# Mutations in a minibinder against a bacterial HTH dtxR-type domain-containing protein

The target is a bacterial HTH dtxR-type domain-containing protein.

Target sequence: MKERVSGALESYLEQIADLQQEHGAVRTSDLAERMGCKRSSVTNALQRLSEKGLINYQSYRPVTLTPDGEKTIAALSRYHRILADFLATILAFPEEFAQQEACRLEHRVSQCTIERMQVYLDFVGSGAKNTASEVNFSQFKKFLKSSTDKPA

Starting binder sequence: NRPLTPSEEFQAFFKYKRELRKISAEFRRKAAKVPDRGSPEYRALVEEMKRKLREALARWKAALAQ

Modelled complex:
């Protein structure tokens, strides 16, 4: 079974990375303030992240990201870009809409689905200059217009 | 040009997400005062939000390109 960190835990991870960059050290009081929650909720989230190997969480030491934690948060930026690019380029959504939908999807779409979207984007953009790929995209744009603009 | 480090890429992305949340919150506050969604006032709010979203995206793209 493929397991992905929950959206709530990903939010904590993002704030840990942000605070570490800003202050060099991450304190539970800063996280509680940033997340708008009680310190006990922060402690619970940190314990869960530590159990997943994403942070170093030990008594009397600052919270830091592990290499796996860093990879996890770096992946979110890439997932967002892939989703937005796919929605705008392949499905022909306006760029603003694609960006907003990517924000809604980035925590919920499986990694394998996102990676497949990237493979398809690479295929379309690789200079695999076959007429079929270019014709299919142009045909979709024409079809989309005829589907929305046809008189009733 | 070197690729951004993972930390630099995360910072640019997180800043972009904070801007998006701010733009959405501003739109919701202003739209609550304009109940007629067909009005010119409501349409102006939507266009303002779209412009701000495009500007935020442009800043993020620029940060990725350095």
């Amino acid at each position: 079974m493929k397991e992905r960190v929950s959206g709530a835990l990903e939010s904590y991870l993002e704030q840990i990375a942000d605070l570490q960059q800003e202050h060099g050290a991450v304190r539970t009081s800063d996280l509680a303030e940033r997340m708008g929650c009680k310190r006990s909720s922060v402690t619970n989230a940190l314990q869960r992240l530590s159990e997943k190997g994403l942070i170093n969480y030990q008594s009397y030491r600052p919270v830091t990201l592990t290499p796996d934690g860093e990879k996890t948060i770096a992946a979110l930026s890439r997932y967002h870009r892939i989703l937005a690019d796919f929605l705008a380029t392949i499905l022909a959504f306006p760029e603003e809409f694609a960006q907003q939908e990517a924000c809604r999807l980035e925590h919920r779409v499986s990694q394998c689905t996102i990676e497949r979207m990237q493979v398809y984007l690479d295929f379309v953009g690789s200079g695999a200059k076959n007429t079929a790929s270019e014709v299919n995209f142009s045909q979709f744009k024409k079809f989309l217009k005829s589907s929305t603009d046809k008189p009733a | 040009n070197r690729p951004l480090t993972p930390s630099e890429e995360f910072q640019a992305f997180f800043k972009y997400k904070r801007e998006l949340r701010k733009i959405s919150a501003e739109f919701r506050r202003k739209a609550a005062k304009v109940p007629d969604r067909g009005s010119p006032e409501y349409r102006a709010l939507v266009e303002e939000m779209k412009r701000k979203l495009r500007e935020a995206l442009a800043r993020w793209k620029a940060a990725l390109a350095q």

All structures and binding effects described here come from computation, not experiment.

## F14N

In the starting binder, the initial reference, F14 of helix 1 rests against target E14, Q15 and D18. Per the model, F14N probably does not alter affinity, so the reference is unchanged. N14 only grazes target S77, and the binder shifts position. New contacts, including a salt bridge from binder R21 to target E14, may offset packing lost at binder F10 and Q11.

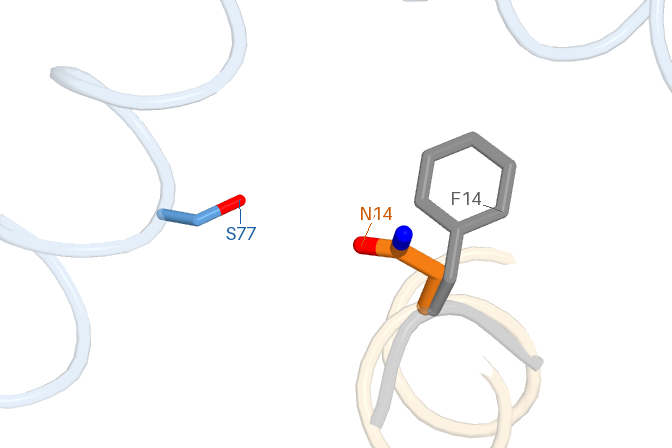
F14N near target S77, with the old binder overlaid on the new pose, the old side chain gray, the new one orange and target residues blue. Each close-up shows one of several predicted models, with close polar atoms joined by dashes; some don't hold up in repeat predictions, and the text doesn't count them.

## E9W

Binder E9, in helix 1, hydrogen-bonds to target S77 and forms a salt bridge with R81. With E9W, the binder is predicted to hold the target less firmly, and E9 stays. No reliable binding pose emerges, possibly because a bulky, neutral ring cannot replace a carboxylate beside arginine.

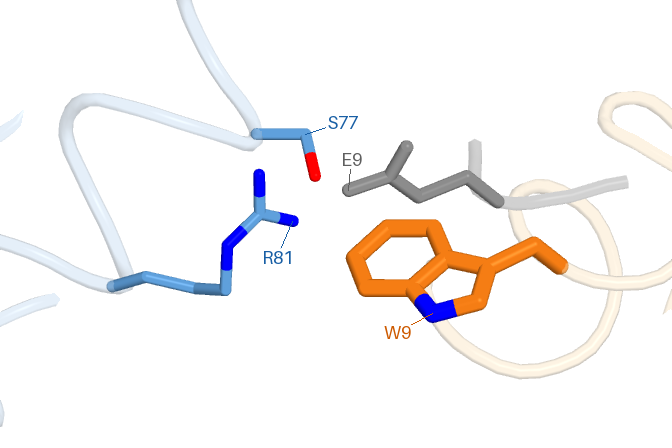
E9W with target S77 and R81.

## L53R

Binder L53, in helix 2, lies against target Q100. Given L53R, the variant is expected to roughly equal the reference in binding, and is not adopted. R53 still meets Q100, suggesting that arginine's aliphatic stem can stand in for leucine.

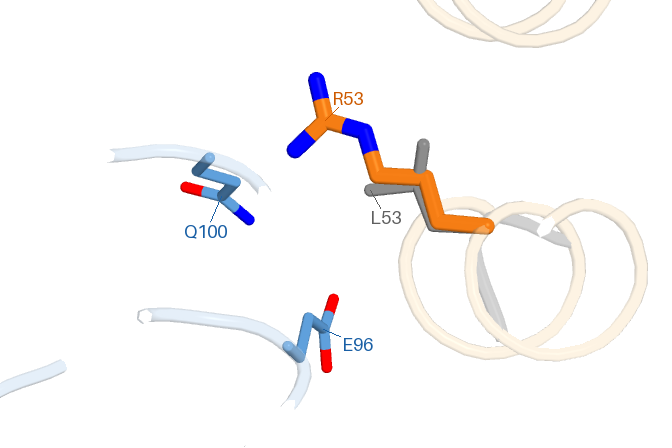
L53R with target E96 and Q100, the old binder overlaid on the new pose.

## F14L

Leucine replaces the ring of binder F14, which contacts target E14, Q15 and D18. Per the model, F14L probably boosts affinity greatly, and this variant becomes the reference. L14 sits against target A17 and D18. Binder R18 gains a hydrogen bond to target Q21, while binder F10 and L64 reach target A74 and R81, respectively. A compact hydrophobic side chain may seat the helix better than either a ring or polar asparagine.

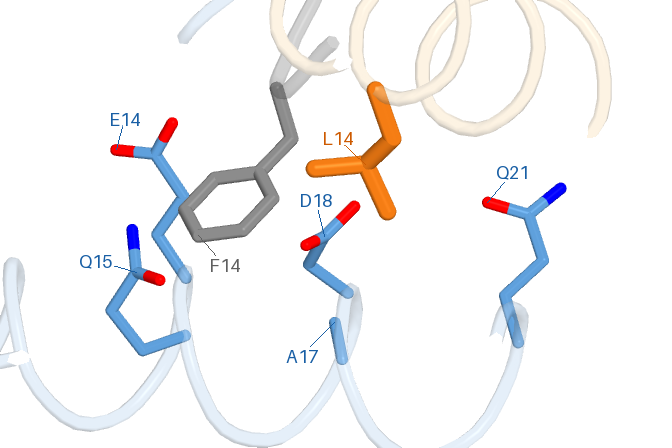
F14L with target E14, Q15, A17, D18 and Q21.

## R18A

Binder R18, in helix 1, forms a salt bridge with target D18, hydrogen-bonds to Q21 and leans on E22. With R18A, the modelled binder holds the target far less firmly, and the mutation is dropped. The variant cannot be placed reliably, plausibly because alanine has neither the charge nor the reach for this acidic patch.

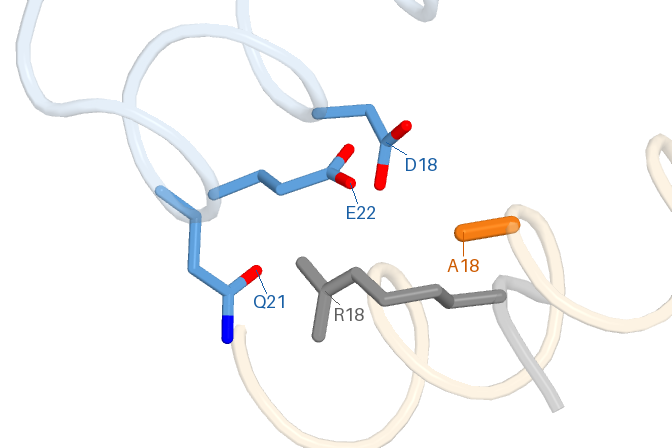
R18A with target D18, Q21 and E22.

## R18K

Lysine keeps the positive charge that binder R18 presents to target D18, Q21 and E22. Given R18K, the variant is expected to fall far short of the reference in binding, so R18 stays. K18 only brushes D18 and E22. The site seems to need arginine's broad, hydrogen-bonding guanidinium group as well as its charge.

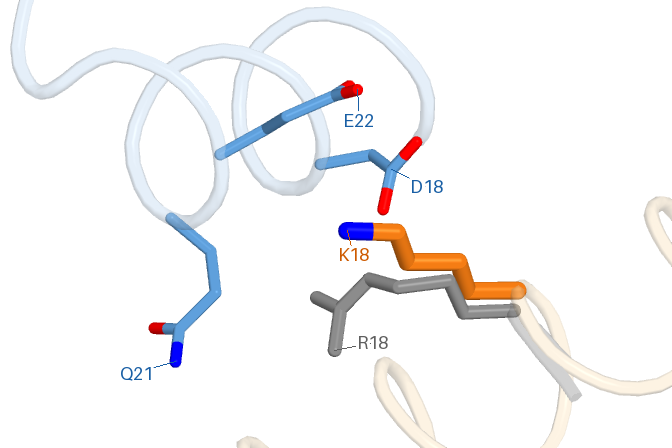
R18K with target D18, Q21 and E22.

## F13W

Binder F13, in helix 1, nestles against target L76, S77 and H80. Per the model, F13W probably lowers affinity sharply, and it is not kept. W13 retains those partners and adds target E14 and E106, while binder L64 loses target R81. The larger ring may fit poorly beside the acidic residues, despite touching more of the target.

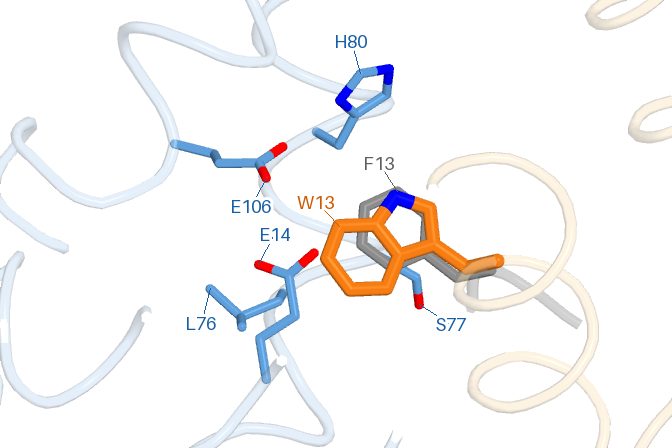
F13W with target E14, L76, S77, H80 and E106.

## K17H

Binder K17, in helix 1, forms salt bridges with target E14 and E106 and touches C103. With K17H, the binder is predicted to hold the target much less firmly, and K17 remains. No dependable pose results. Histidine, shorter and mostly neutral, probably cannot link the glutamates.

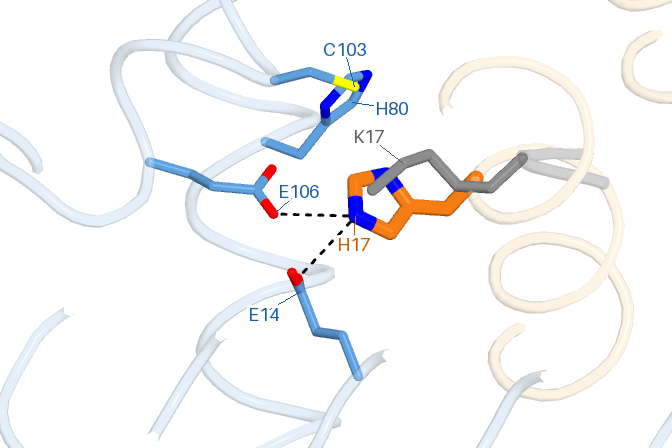
K17H with target E14, H80, C103 and E106.

## Y16F

Binder Y16, in helix 1, hydrogen-bonds to target Q99. Given Y16F, binding is expected to fall far below that of the reference, which stands. F16 makes only glancing contact with target H80 and Q99, suggesting that the tyrosine hydroxyl is well placed to anchor the ring.

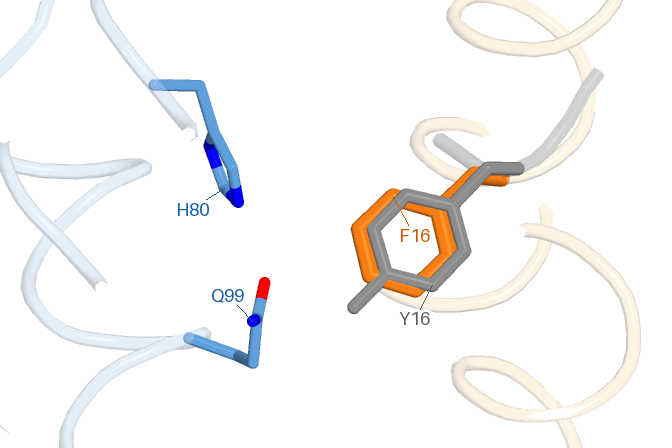
Y16F with target H80 and Q99.

## F13V

Valine replaces the ring that binder F13 sets against target L76, S77 and H80. Per the model, F13V probably causes a large loss of affinity, and it is discarded. The binder's placement is uncertain. Short, branched valine may leave this surface uncovered, and it is also less suited to a helix.

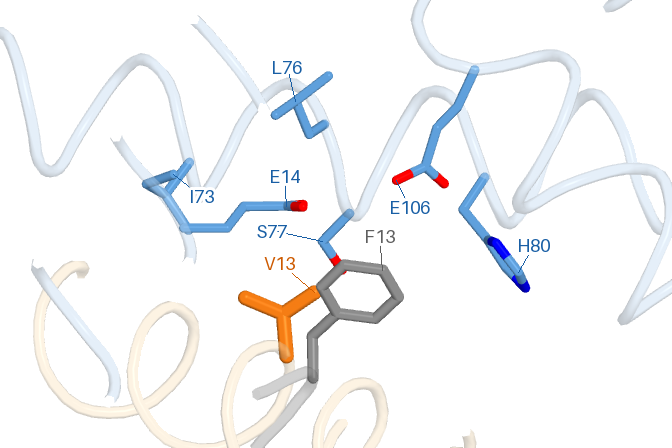
F13V with target E14, I73, L76, S77, H80 and E106.

## S7R

Binder S7, near the start of helix 1, has no lasting contact with the target. With S7R, the binder is predicted to hold the target more firmly, and F14L/S7R becomes the reference. R7 lies along target E70 and forms a salt bridge with it. Binder P6 gains contact with target K71, and binder E9 with target A74 and S77. The new charge pair likely secures this end of the helix.

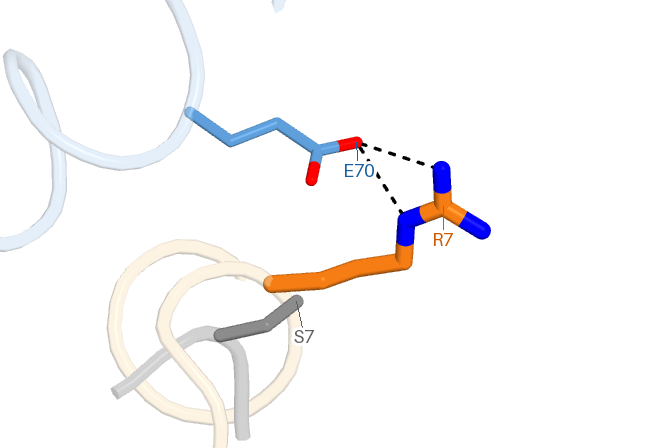
S7R with target E70.

## Y16H

Histidine puts a smaller polar ring in place of binder Y16, the hydrogen-bond partner of target Q99. Given Y16H, the variant is expected to trail the reference in binding by a wide margin, and is set aside. H16 keeps the hydrogen bond, though binder F10 loses target L65. The contacts do not fully explain the drop; tyrosine's length and shape may matter too.

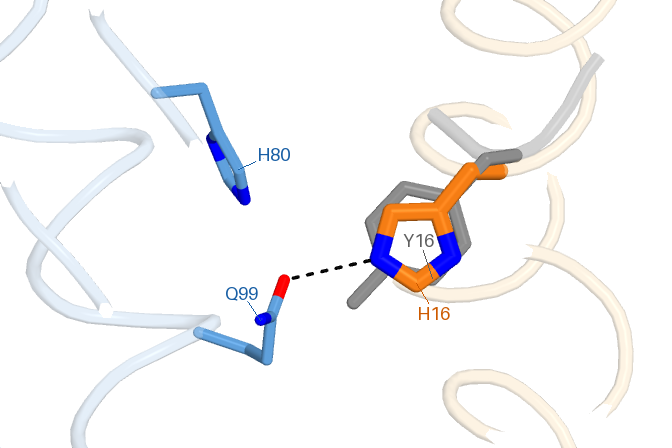
Y16H with target H80 and Q99.

## R21L

Binder R21, in helix 1, forms a salt bridge with target D18 and lies near the like charge of target R34. Per the model, R21L probably lowers affinity greatly, so R21 stays. L21 finds no stable partner, and binder E9 loses contacts with target A74, S77 and R81. The salt bridge appears to outweigh any repulsion and may steady the whole helix.

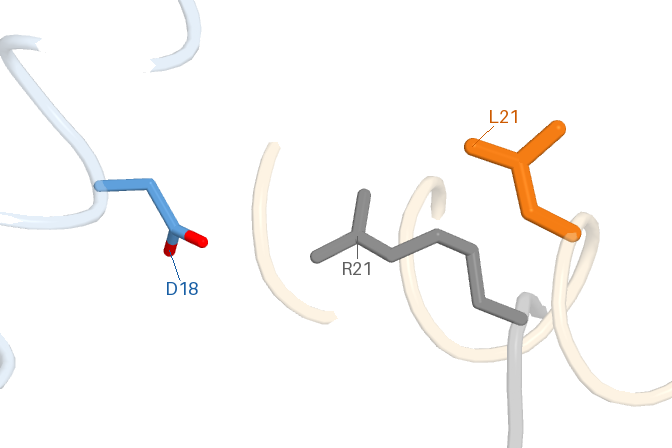
R21L with target D18.

## R7L

Binder R7 meets target E70 through both packing and charge. With R7L, the modelled binder holds the target far less firmly, and R7 is retained. No clear binding mode appears. Losing the salt bridge probably contributes, but is an incomplete explanation, since the binder adopts a defined pose with serine here.

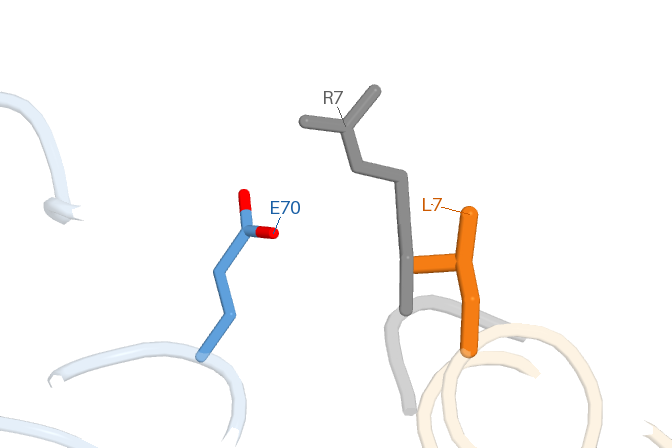
R7L with target E70.

## F13M

Methionine offers a flexible hydrophobic chain where binder F13 meets target L76, S77 and H80. Given F13M, the variant is expected to bind far more weakly than the reference, and is dropped. Its pose is unresolved. Taken with tryptophan and valine, this suggests a site that selects for phenylalanine's size and flat shape.

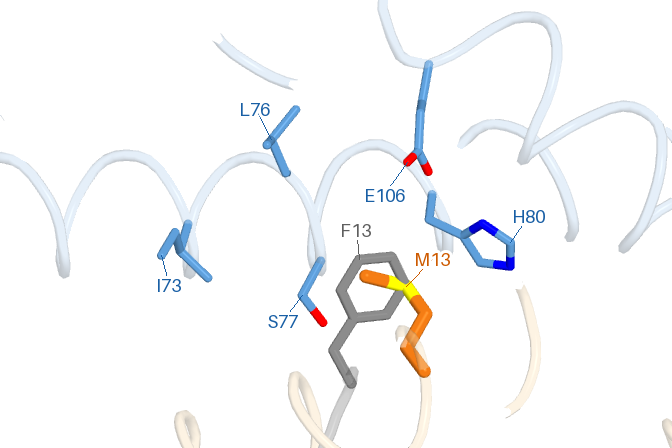
F13M with target I73, L76, S77, H80 and E106.

## F10M

Binder F10, in helix 1, contacts target A17, L65, E70 and I73. Per the model, F10M probably raises affinity greatly, making F14L/S7R/F10M the reference. M10 keeps L65, E70 and I73, while some contacts elsewhere disappear, including the hydrogen bond from binder R18 to target Q21. The contacts do not explain the gain, though a flexible chain may fit this largely hydrophobic patch with less strain.

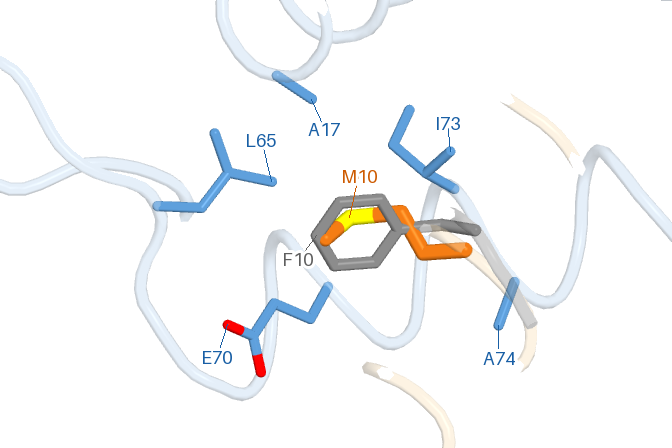
F10M with target A17, L65, E70, I73 and A74.

## L57P

Binder L57, in helix 2, rests on target E95 and Q99. With L57P, the binder is predicted to hold the target less firmly, and L57 stays. P57 touches only Q99, and binder K61 loses its salt bridge to target E95. Proline lacks a backbone amide hydrogen and probably distorts the helix.

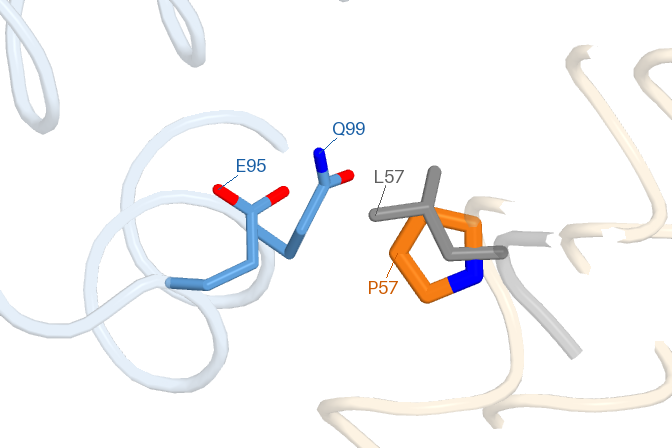
L57P with target E95 and Q99.

## P6T

Binder P6, at the start of helix 1, touches target K71. Given P6T, the variant is expected to bind about as well as the reference, which is kept. T6 contacts target E70 and K71, while binder E9 gains packing against target S77 but loses a salt bridge to R78. Such gains and losses may cancel.

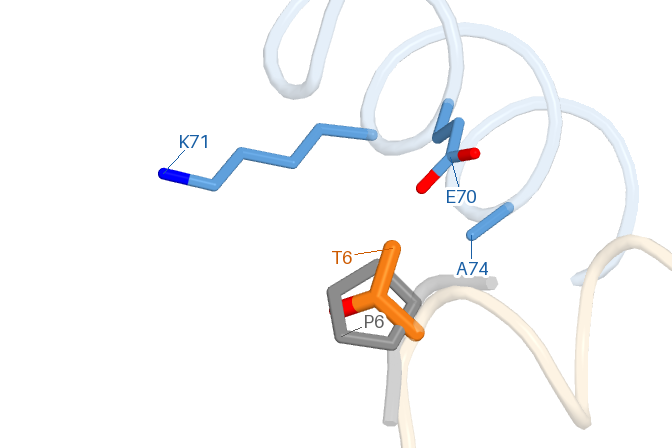
P6T with target E70, K71 and A74.

## K17N

Asparagine replaces binder K17, which pairs with target E14 and E106 and lies against C103. Per the model, K17N probably lowers affinity, and it is not carried forward. N17 hydrogen-bonds to target E14 but forms no salt bridge. As with histidine, the likely deficit is in length and positive charge.

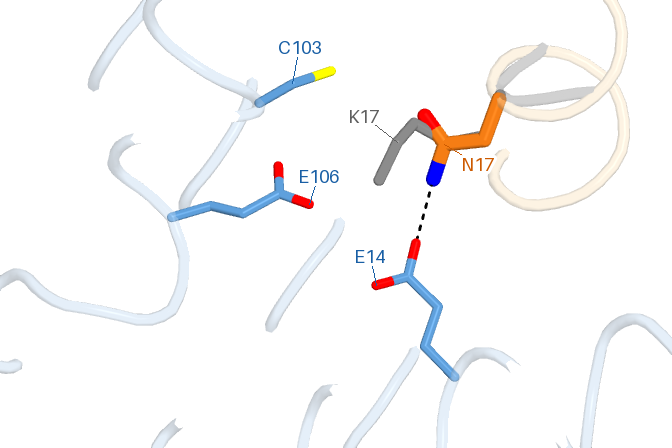
K17N with target E14, C103 and E106.

## S7R/F10M/F14L

The best variant overall carries S7R/F10M/F14L. It is predicted to bind far better than the starting binder, and its interface is modelled with confidence.

Final binder sequence: NRPLTPREEMQAFLKYKRELRKISAEFRRKAAKVPDRGSPEYRALVEEMKRKLREALARWKAALAQ

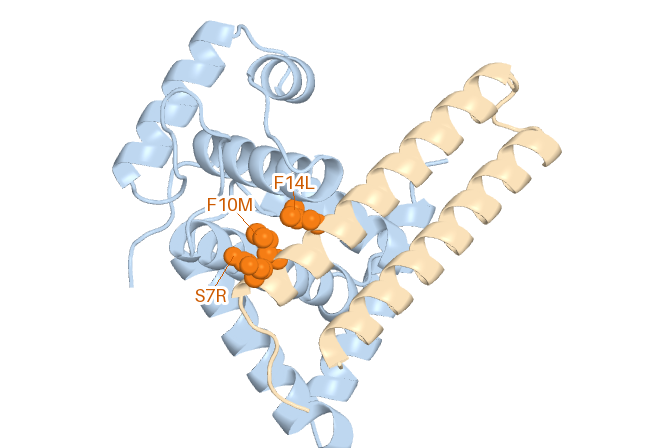
The final complex, with the target pale blue, the binder pale orange and the S7R/F10M/F14L side chains as orange spheres.

## What the target wants from a binder

The predictions favor an interface carried mainly by binder helix 1, with hydrophobic side chains of specific shapes. These are methionine at position 10 against target L65 and I73, phenylalanine at 13 against target L76, S77 and H80, and leucine at 14 against target A17 and D18.

Around them, the predictions favor long, complementary charges: binder R7 for target E70, binder K17 for target E14 and E106, binder R18 for target D18 and E22, and binder R21 for target D18. Binder E9 answers target R78 and R81, and binder Y16 hydrogen-bonds to target Q99. Helix 2 adds support, with binder R54 and K61 pairing with target E96 and E95, binder L57 against target E95 and Q99, and binder W60 against target H80 and R81.

In the models, binder position 6 tolerates threonine and position 53 arginine. The changes to avoid are removing the helix 1 salt bridges, reshaping F13, placing proline within helix 2, and even the conservative swaps R18K and Y16F.